# Reshaping a nanobody against a tick transposon protein

The nanobody covers a surface of helices and loops on a tick transposon protein from Rhipicephalus, possibly a single domain of it. One part of this surface is hydrophobic, while the other offers hydrogen bond partners and an acidic side chain.

Target sequence: MYYPPPHKPLNREDAVAWRQLQNNSFSCLYILHLFHPAQYPSYCLYCGANPTVYHCTWECPQPQGYRPIPSPSHSSWETALTSSEPQEQRRLIQRARGVARPNGALN

Starting nanobody: QVKLQESGGGLVQPGGSLRLSCASSVPISSFLLMGWYRQAPGKQRELVAGILFDGETNYADSVKGRFTISRDDAKNTVFLQMNSLTTEDTAVYYCNAYRNEGSRLLEYWGQGTQVTVSS

Numbering is sequential along each chain, not by an antibody scheme. The binder's CDR1 and CDR2 loops cover target Ile31, Leu34 and Phe35, while CDR3 also reaches target Asn24, Tyr30, His74 and Glu78. Every mutation is in the binder, and each variant is compared with the baseline, the best design so far. All structures and changes in binding are computed, and none has been checked by experiment.

## 1. Glu56Asp and Asn58Leu

Together, Glu56Asp and Asn58Leu in CDR2 are predicted to be harmful. Both original residues lie against target Phe35, and Asn58 also hydrogen bonds to its backbone. Leucine's side chain cannot make that bond, which may matter, but the variant has no reliable modelled structure to show it.

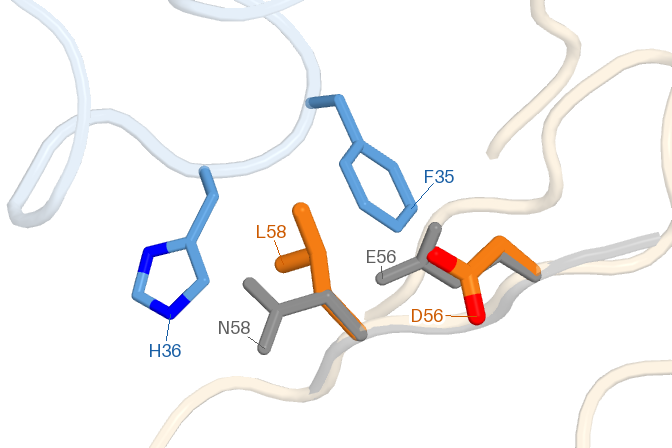
Asn58Leu and Glu56Asp are overlaid on the earlier pose, with old side chains gray, new ones orange, and target Phe35 and His36 blue. In every panel, a dashed line is a polar contact in that particular model; the text counts only contacts that most of the models share.

## 2. Tyr98His and Asn100Gly

In CDR3, Tyr98His with Asn100Gly is predicted to be helpful, and the pair enters the baseline. Histidine keeps tyrosine's contact with target Leu34 and adds Ile31. Glycine gives up asparagine's hydrogen bonds to target Asn24, but the backbone of binder Arg104 now bonds there. The loop may settle better with smaller residues, though neither mutation can be credited alone.

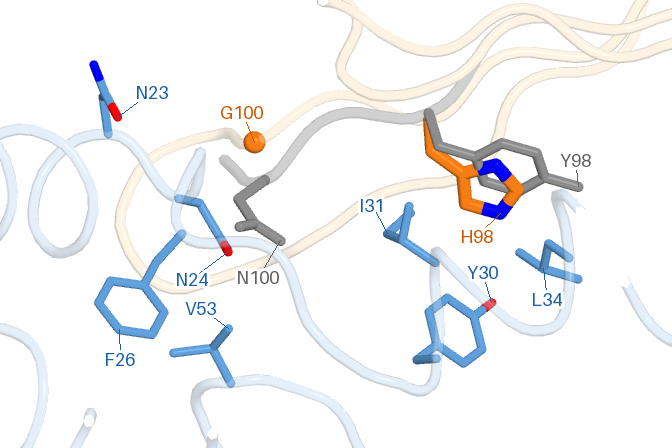
Tyr98His and Asn100Gly appear with target Asn24, Ile31 and Leu34.

## 3. Gly50Ser and Leu52Ile

Combining Gly50Ser and Leu52Ile in CDR2 is predicted to be very harmful. In the baseline, Gly50 grazes target Phe35 and Leu52 rests against it. An added side chain or a branch nearer the backbone could crowd that ring, but the variant's placement is uncertain.

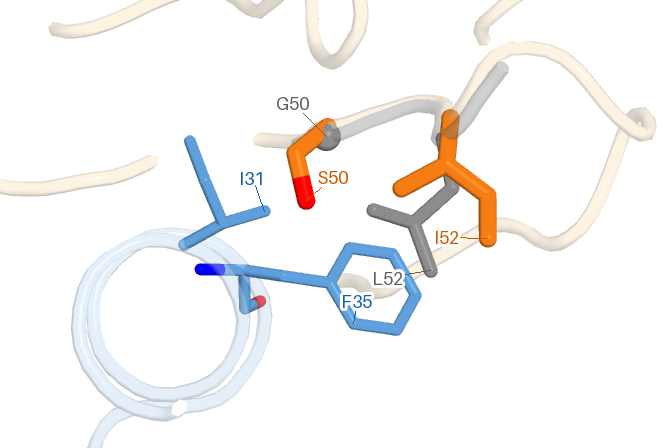
Gly50Ser and Leu52Ile are overlaid on the earlier pose beside target Ile31 and Phe35.

## 4. Leu52Gln and Thr57Arg

The prediction for Leu52Gln with Thr57Arg is also very harmful. Glutamine puts a polar amide where leucine meets target Phe35, and a long, charged arginine replaces a threonine that only brushes the ring. Both may suit this hydrophobic patch poorly, although the new contacts cannot be assigned.

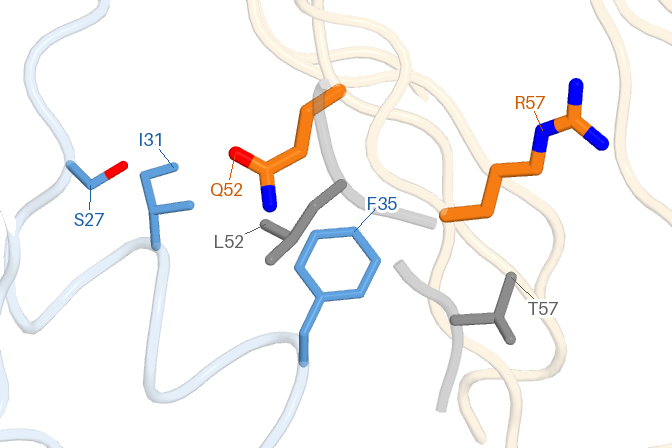
Leu52Gln and Thr57Arg are shown with target Ser27, Ile31 and Phe35.

## 5. Leu52Phe and Arg104Gly

Leu52Phe paired with Arg104Gly is predicted to be strongly harmful, and no dependable complex emerges. Phenylalanine may be too bulky beside target Phe35. Glycine removes the side chain that lies against target His74, and could loosen the CDR3 backbone that bonds to target Asn24.

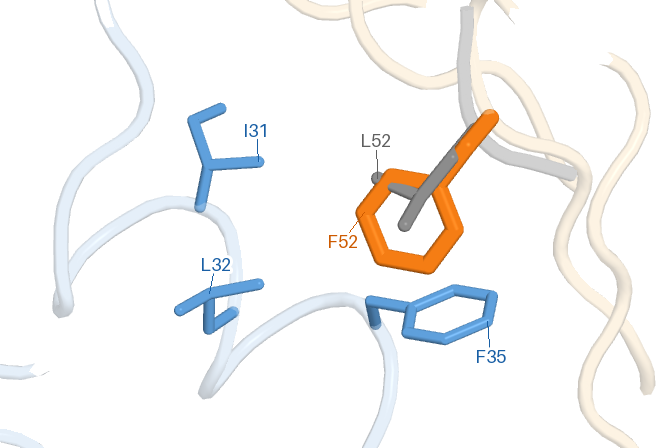
Leu52Phe is overlaid on the earlier pose near target Ile31, Leu32 and Phe35.

## 6. Glu56Asp and Ser103Glu

A variant carrying Glu56Asp and Ser103Glu is predicted to be harmful. Binder Ser103 hydrogen bonds to target His74 and Glu78, so glutamate would bring a negative charge close to another. Aspartate also shortens the side chain touching target Phe35. Without a trustworthy structure, either explanation remains possible.

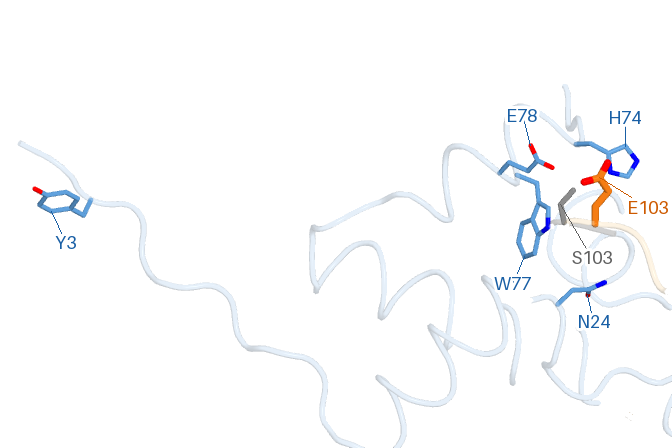
Ser103Glu appears with target His74, Trp77 and Glu78.

## 7. His98Tyr and Arg104Pro

Reverting with His98Tyr while adding Arg104Pro is predicted to be very harmful. Proline lacks a backbone NH and restricts loop shape, so it could disrupt the backbone bond from binder position 104 to target Asn24. The binding geometry is unresolved, as is tyrosine's share of the loss.

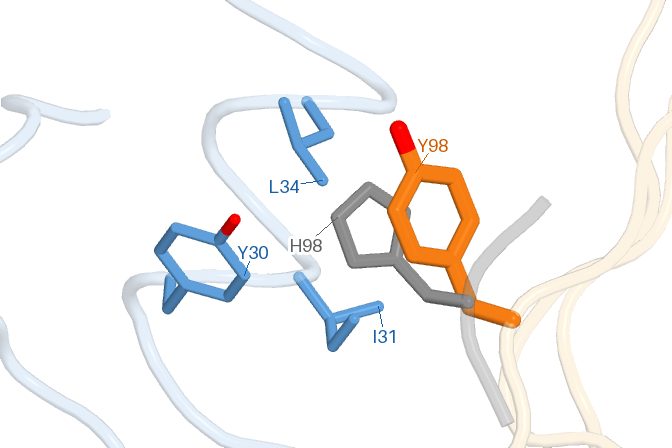
His98Tyr is drawn beside target Tyr30, Ile31 and Leu34.

## 8. His98Phe and Arg104Ala

His98Phe and Arg104Ala are likewise predicted to be very harmful together. A larger, nonpolar ring replaces the histidine touching target Ile31 and Leu34, and alanine probably cannot reach target His74, though the new contacts are uncertain. Every replacement of binder Arg104 so far has fared badly, but always alongside another mutation.

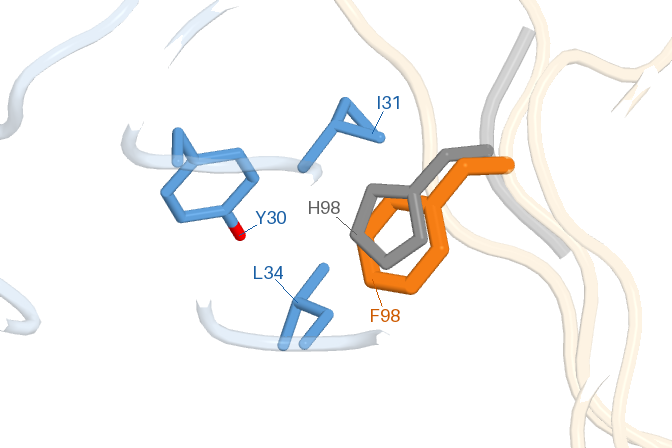
His98Phe is shown with target Tyr30, Ile31 and Leu34.

## 9. Leu52Met and Leu105Tyr

Leu52Met with Leu105Tyr is predicted to be helpful, and both are carried forward. Methionine, hydrophobic and flexible, keeps target Phe35 and adds Ile31. In CDR3, tyrosine retains target Tyr30 and Ile31 while extending to Asn24 and Thr52. This wider coverage seems to outweigh the packing lost between binder Leu33 and target Ile31, and between binder Ser103 and target Glu78. The serine also gains contact with target Tyr54.

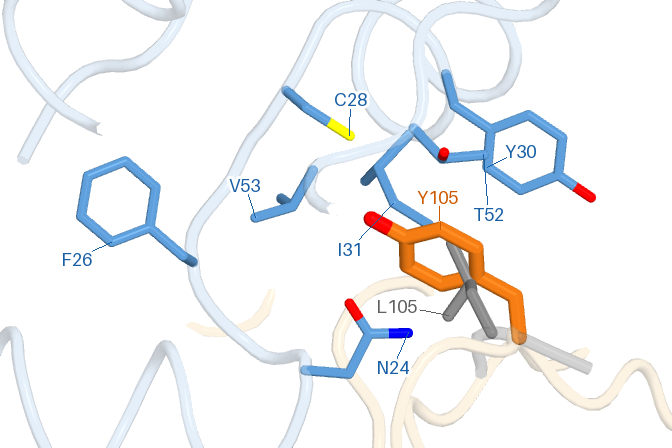
Leu105Tyr appears among target Asn24, Tyr30, Ile31 and Thr52.

## 10. Leu33Phe and Tyr105Leu

Against this new baseline, Leu33Phe with Tyr105Leu is predicted to be harmful. In CDR1, phenylalanine touches the same target residues as leucine, Leu34 and Phe35. Binder position 105 loses target Ile31, and the backbone bond to target Asn24 shifts from binder Arg104 to Gly102. New contacts, including a bond from binder His98 to target Tyr30, apparently do not compensate.

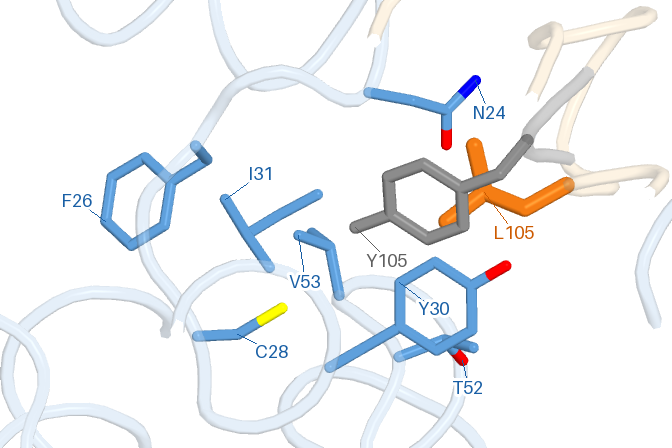
Tyr105Leu is drawn with target Asn24, Tyr30, Ile31 and Thr52.

## 11. Gly102Lys

On its own, Gly102Lys in CDR3 is predicted to be very helpful, and it joins the baseline. Glycine scarcely reaches target Asn24, whereas lysine lies against target Glu78, and binder Ser103 regains its packing there. The gain belongs to this mutation, plausibly because a positive side chain complements the acidic glutamate.

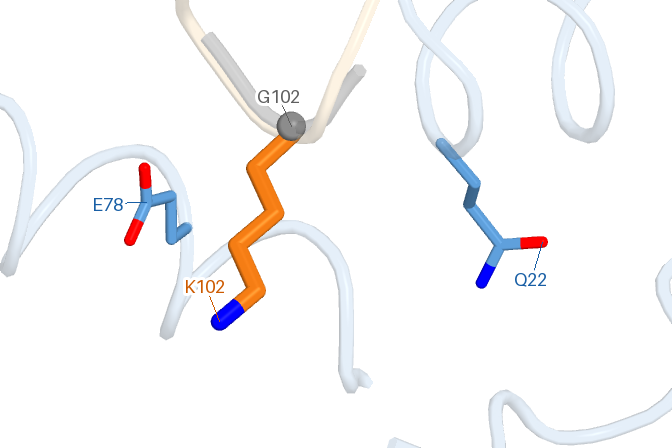
Gly102Lys is shown with target Gln22 and Glu78.

## 12. Leu32Asp and Lys102Gly

Leu32Asp combined with Lys102Gly is predicted to be very harmful. In CDR1, leucine sits against target Ser25 and Ile31, while aspartate only skims Asn24 and Ser25. Glycine largely gives up target Glu78. Undoing the previous gain could explain much of the loss, so aspartate's own cost is unclear.

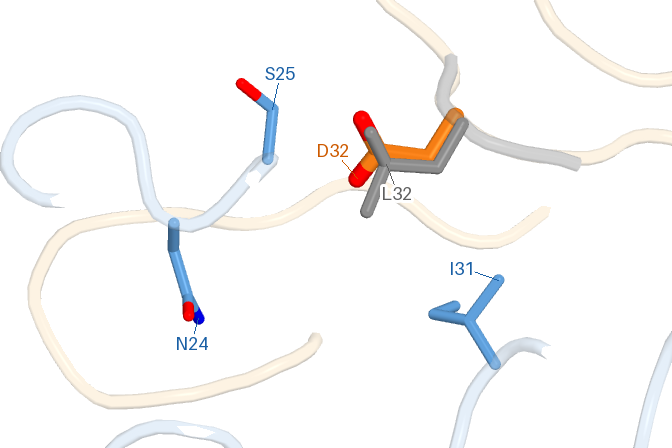
Leu32Asp appears beside target Asn24, Ser25 and Ile31.

## 13. Tyr105Ser

The single mutation Tyr105Ser is predicted to be severely harmful. In the baseline, tyrosine hydrogen bonds to target Asn24 and nestles against Tyr30, Ile31 and Thr52. Serine keeps a hydroxyl but yields no reliable complex, suggesting that the ring's surface and reach are what matter.

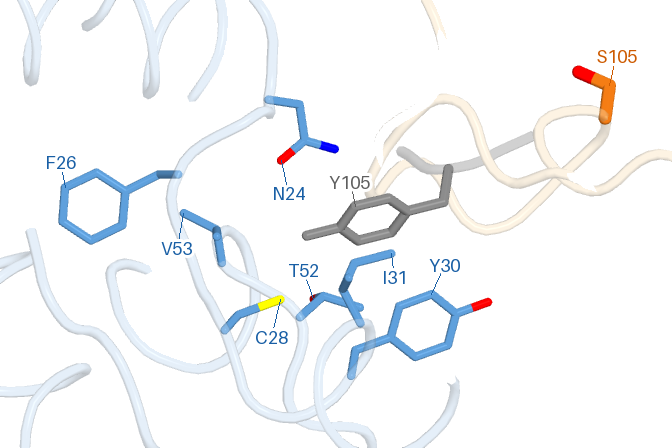
Tyr105Ser is overlaid on the earlier pose among target Asn24, Tyr30, Ile31 and Thr52.

## 14. Gly100Tyr and Ser103Asp

For Gly100Tyr with Ser103Asp, the predicted effect is very harmful. Tyrosine may not fit where glycine passes target Asn23 and Asn24, and aspartate may repel target Glu78, to which serine bonds. Both ideas rest on the baseline, since the variant cannot be placed with confidence.

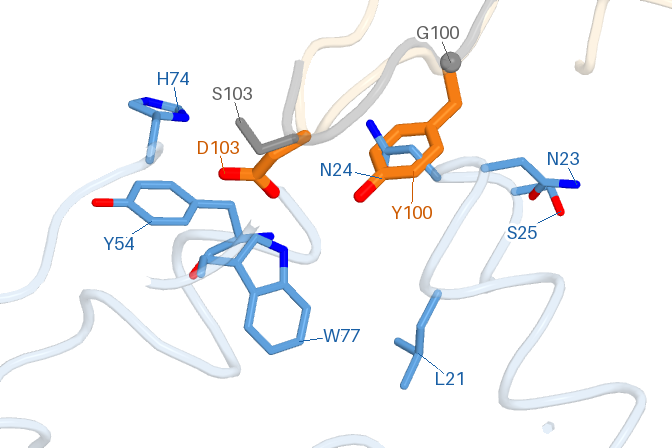
Gly100Tyr and Ser103Asp are overlaid on the earlier pose near target Asn23, Asn24, Tyr54 and His74.

## 15. Leu33Gly and Tyr105Ser

Leu33Gly alongside Tyr105Ser is predicted to be very harmful, leaving the binding mode uncertain. Glycine removes the side chain covering target Leu34 and Phe35. However, Tyr105Ser already causes a large predicted loss alone, so this says little about binder position 33.

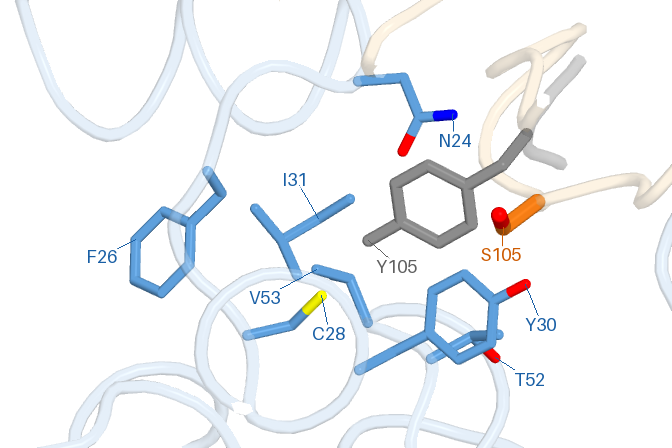
Tyr105Ser is drawn with target Asn24, Tyr30, Ile31 and Thr52.

## 16. Lys102Arg and Tyr105His

Lys102Arg and Tyr105His together are predicted to be very harmful. Arginine still meets target Glu78, and its backbone bonds to target Asn24. Histidine keeps target Tyr30, Ile31 and Thr52 but loses tyrosine's bond and packing with Asn24. That loss may contribute, though such modest contact changes do not fully explain so large an effect.

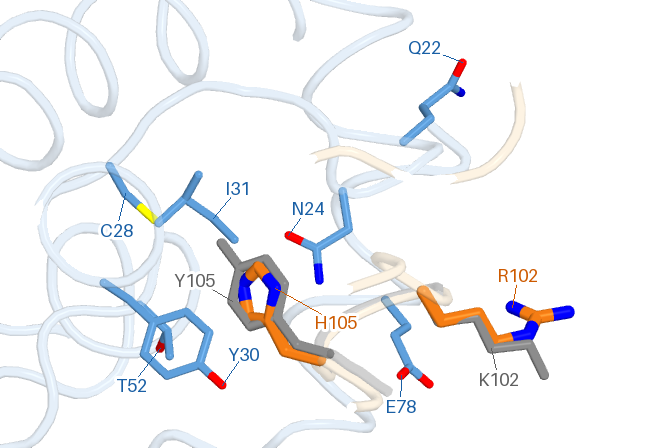
Lys102Arg and Tyr105His appear with target Asn24, Tyr30, Ile31 and Glu78.

## 17. Gly100Tyr and Tyr105Met

Pairing Gly100Tyr with Tyr105Met is predicted to be strongly harmful. Methionine lacks the ring and hydroxyl that tyrosine presents to target Asn24, while new bulk at binder position 100 could crowd the same area. No dependable structure separates these possibilities.

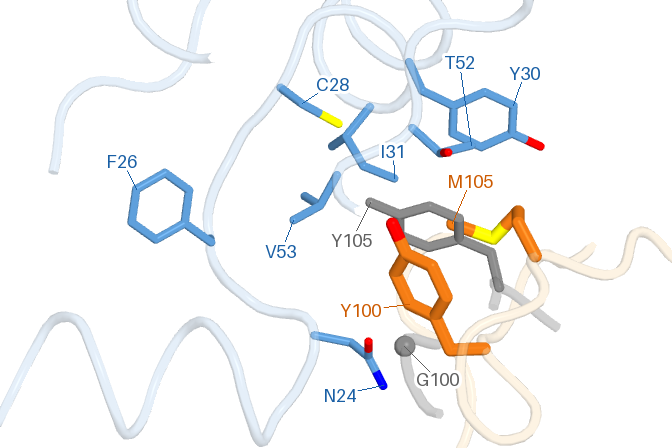
Gly100Tyr and Tyr105Met are shown with target Asn24, Tyr30, Ile31 and Thr52.

## What this target wants from a binder

The best design is variant 11, which carries Leu52Met, Tyr98His, Asn100Gly, Gly102Lys and Leu105Tyr. It is predicted to bind far better than the start, with a confidently modelled interface.

Final nanobody: QVKLQESGGGLVQPGGSLRLSCASSVPISSFLLMGWYRQAPGKQRELVAGIMFDGETNYADSVKGRFTISRDDAKNTVFLQMNSLTTEDTAVYYCNAHRGEKSRYLEYWGQGTQVTVSS

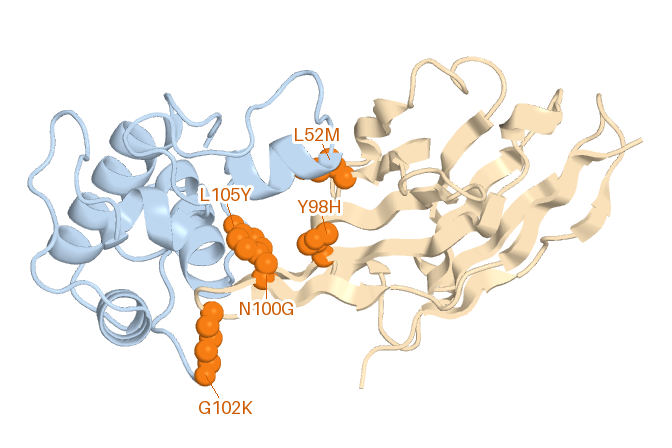
The final complex shows the target in pale blue and the binder in pale orange, with changed side chains as orange spheres.

The predictions most clearly favor two CDR3 residues, each tested by a single mutation: lysine at 102 beside target Glu78, and tyrosine at 105 across target Asn24, Tyr30, Ile31 and Thr52. Paired mutations more tentatively support histidine at binder position 98, glycine at 100, a small hydrogen bonding serine at 103, and arginine at 104 linking target Asn24 and His74.

Over the target's hydrophobic patch, the favored binder has leucines at 32 and 33, a flexible methionine at 52, and Glu56 and Asn58 against target Phe35, with the asparagine bonding to its backbone. The predictions argue against shrinking binder Tyr105. With less certainty, they also disfavor acidic residues at 32 or 103, bulk at 100, replacing Arg104, and isoleucine, glutamine or phenylalanine at 52.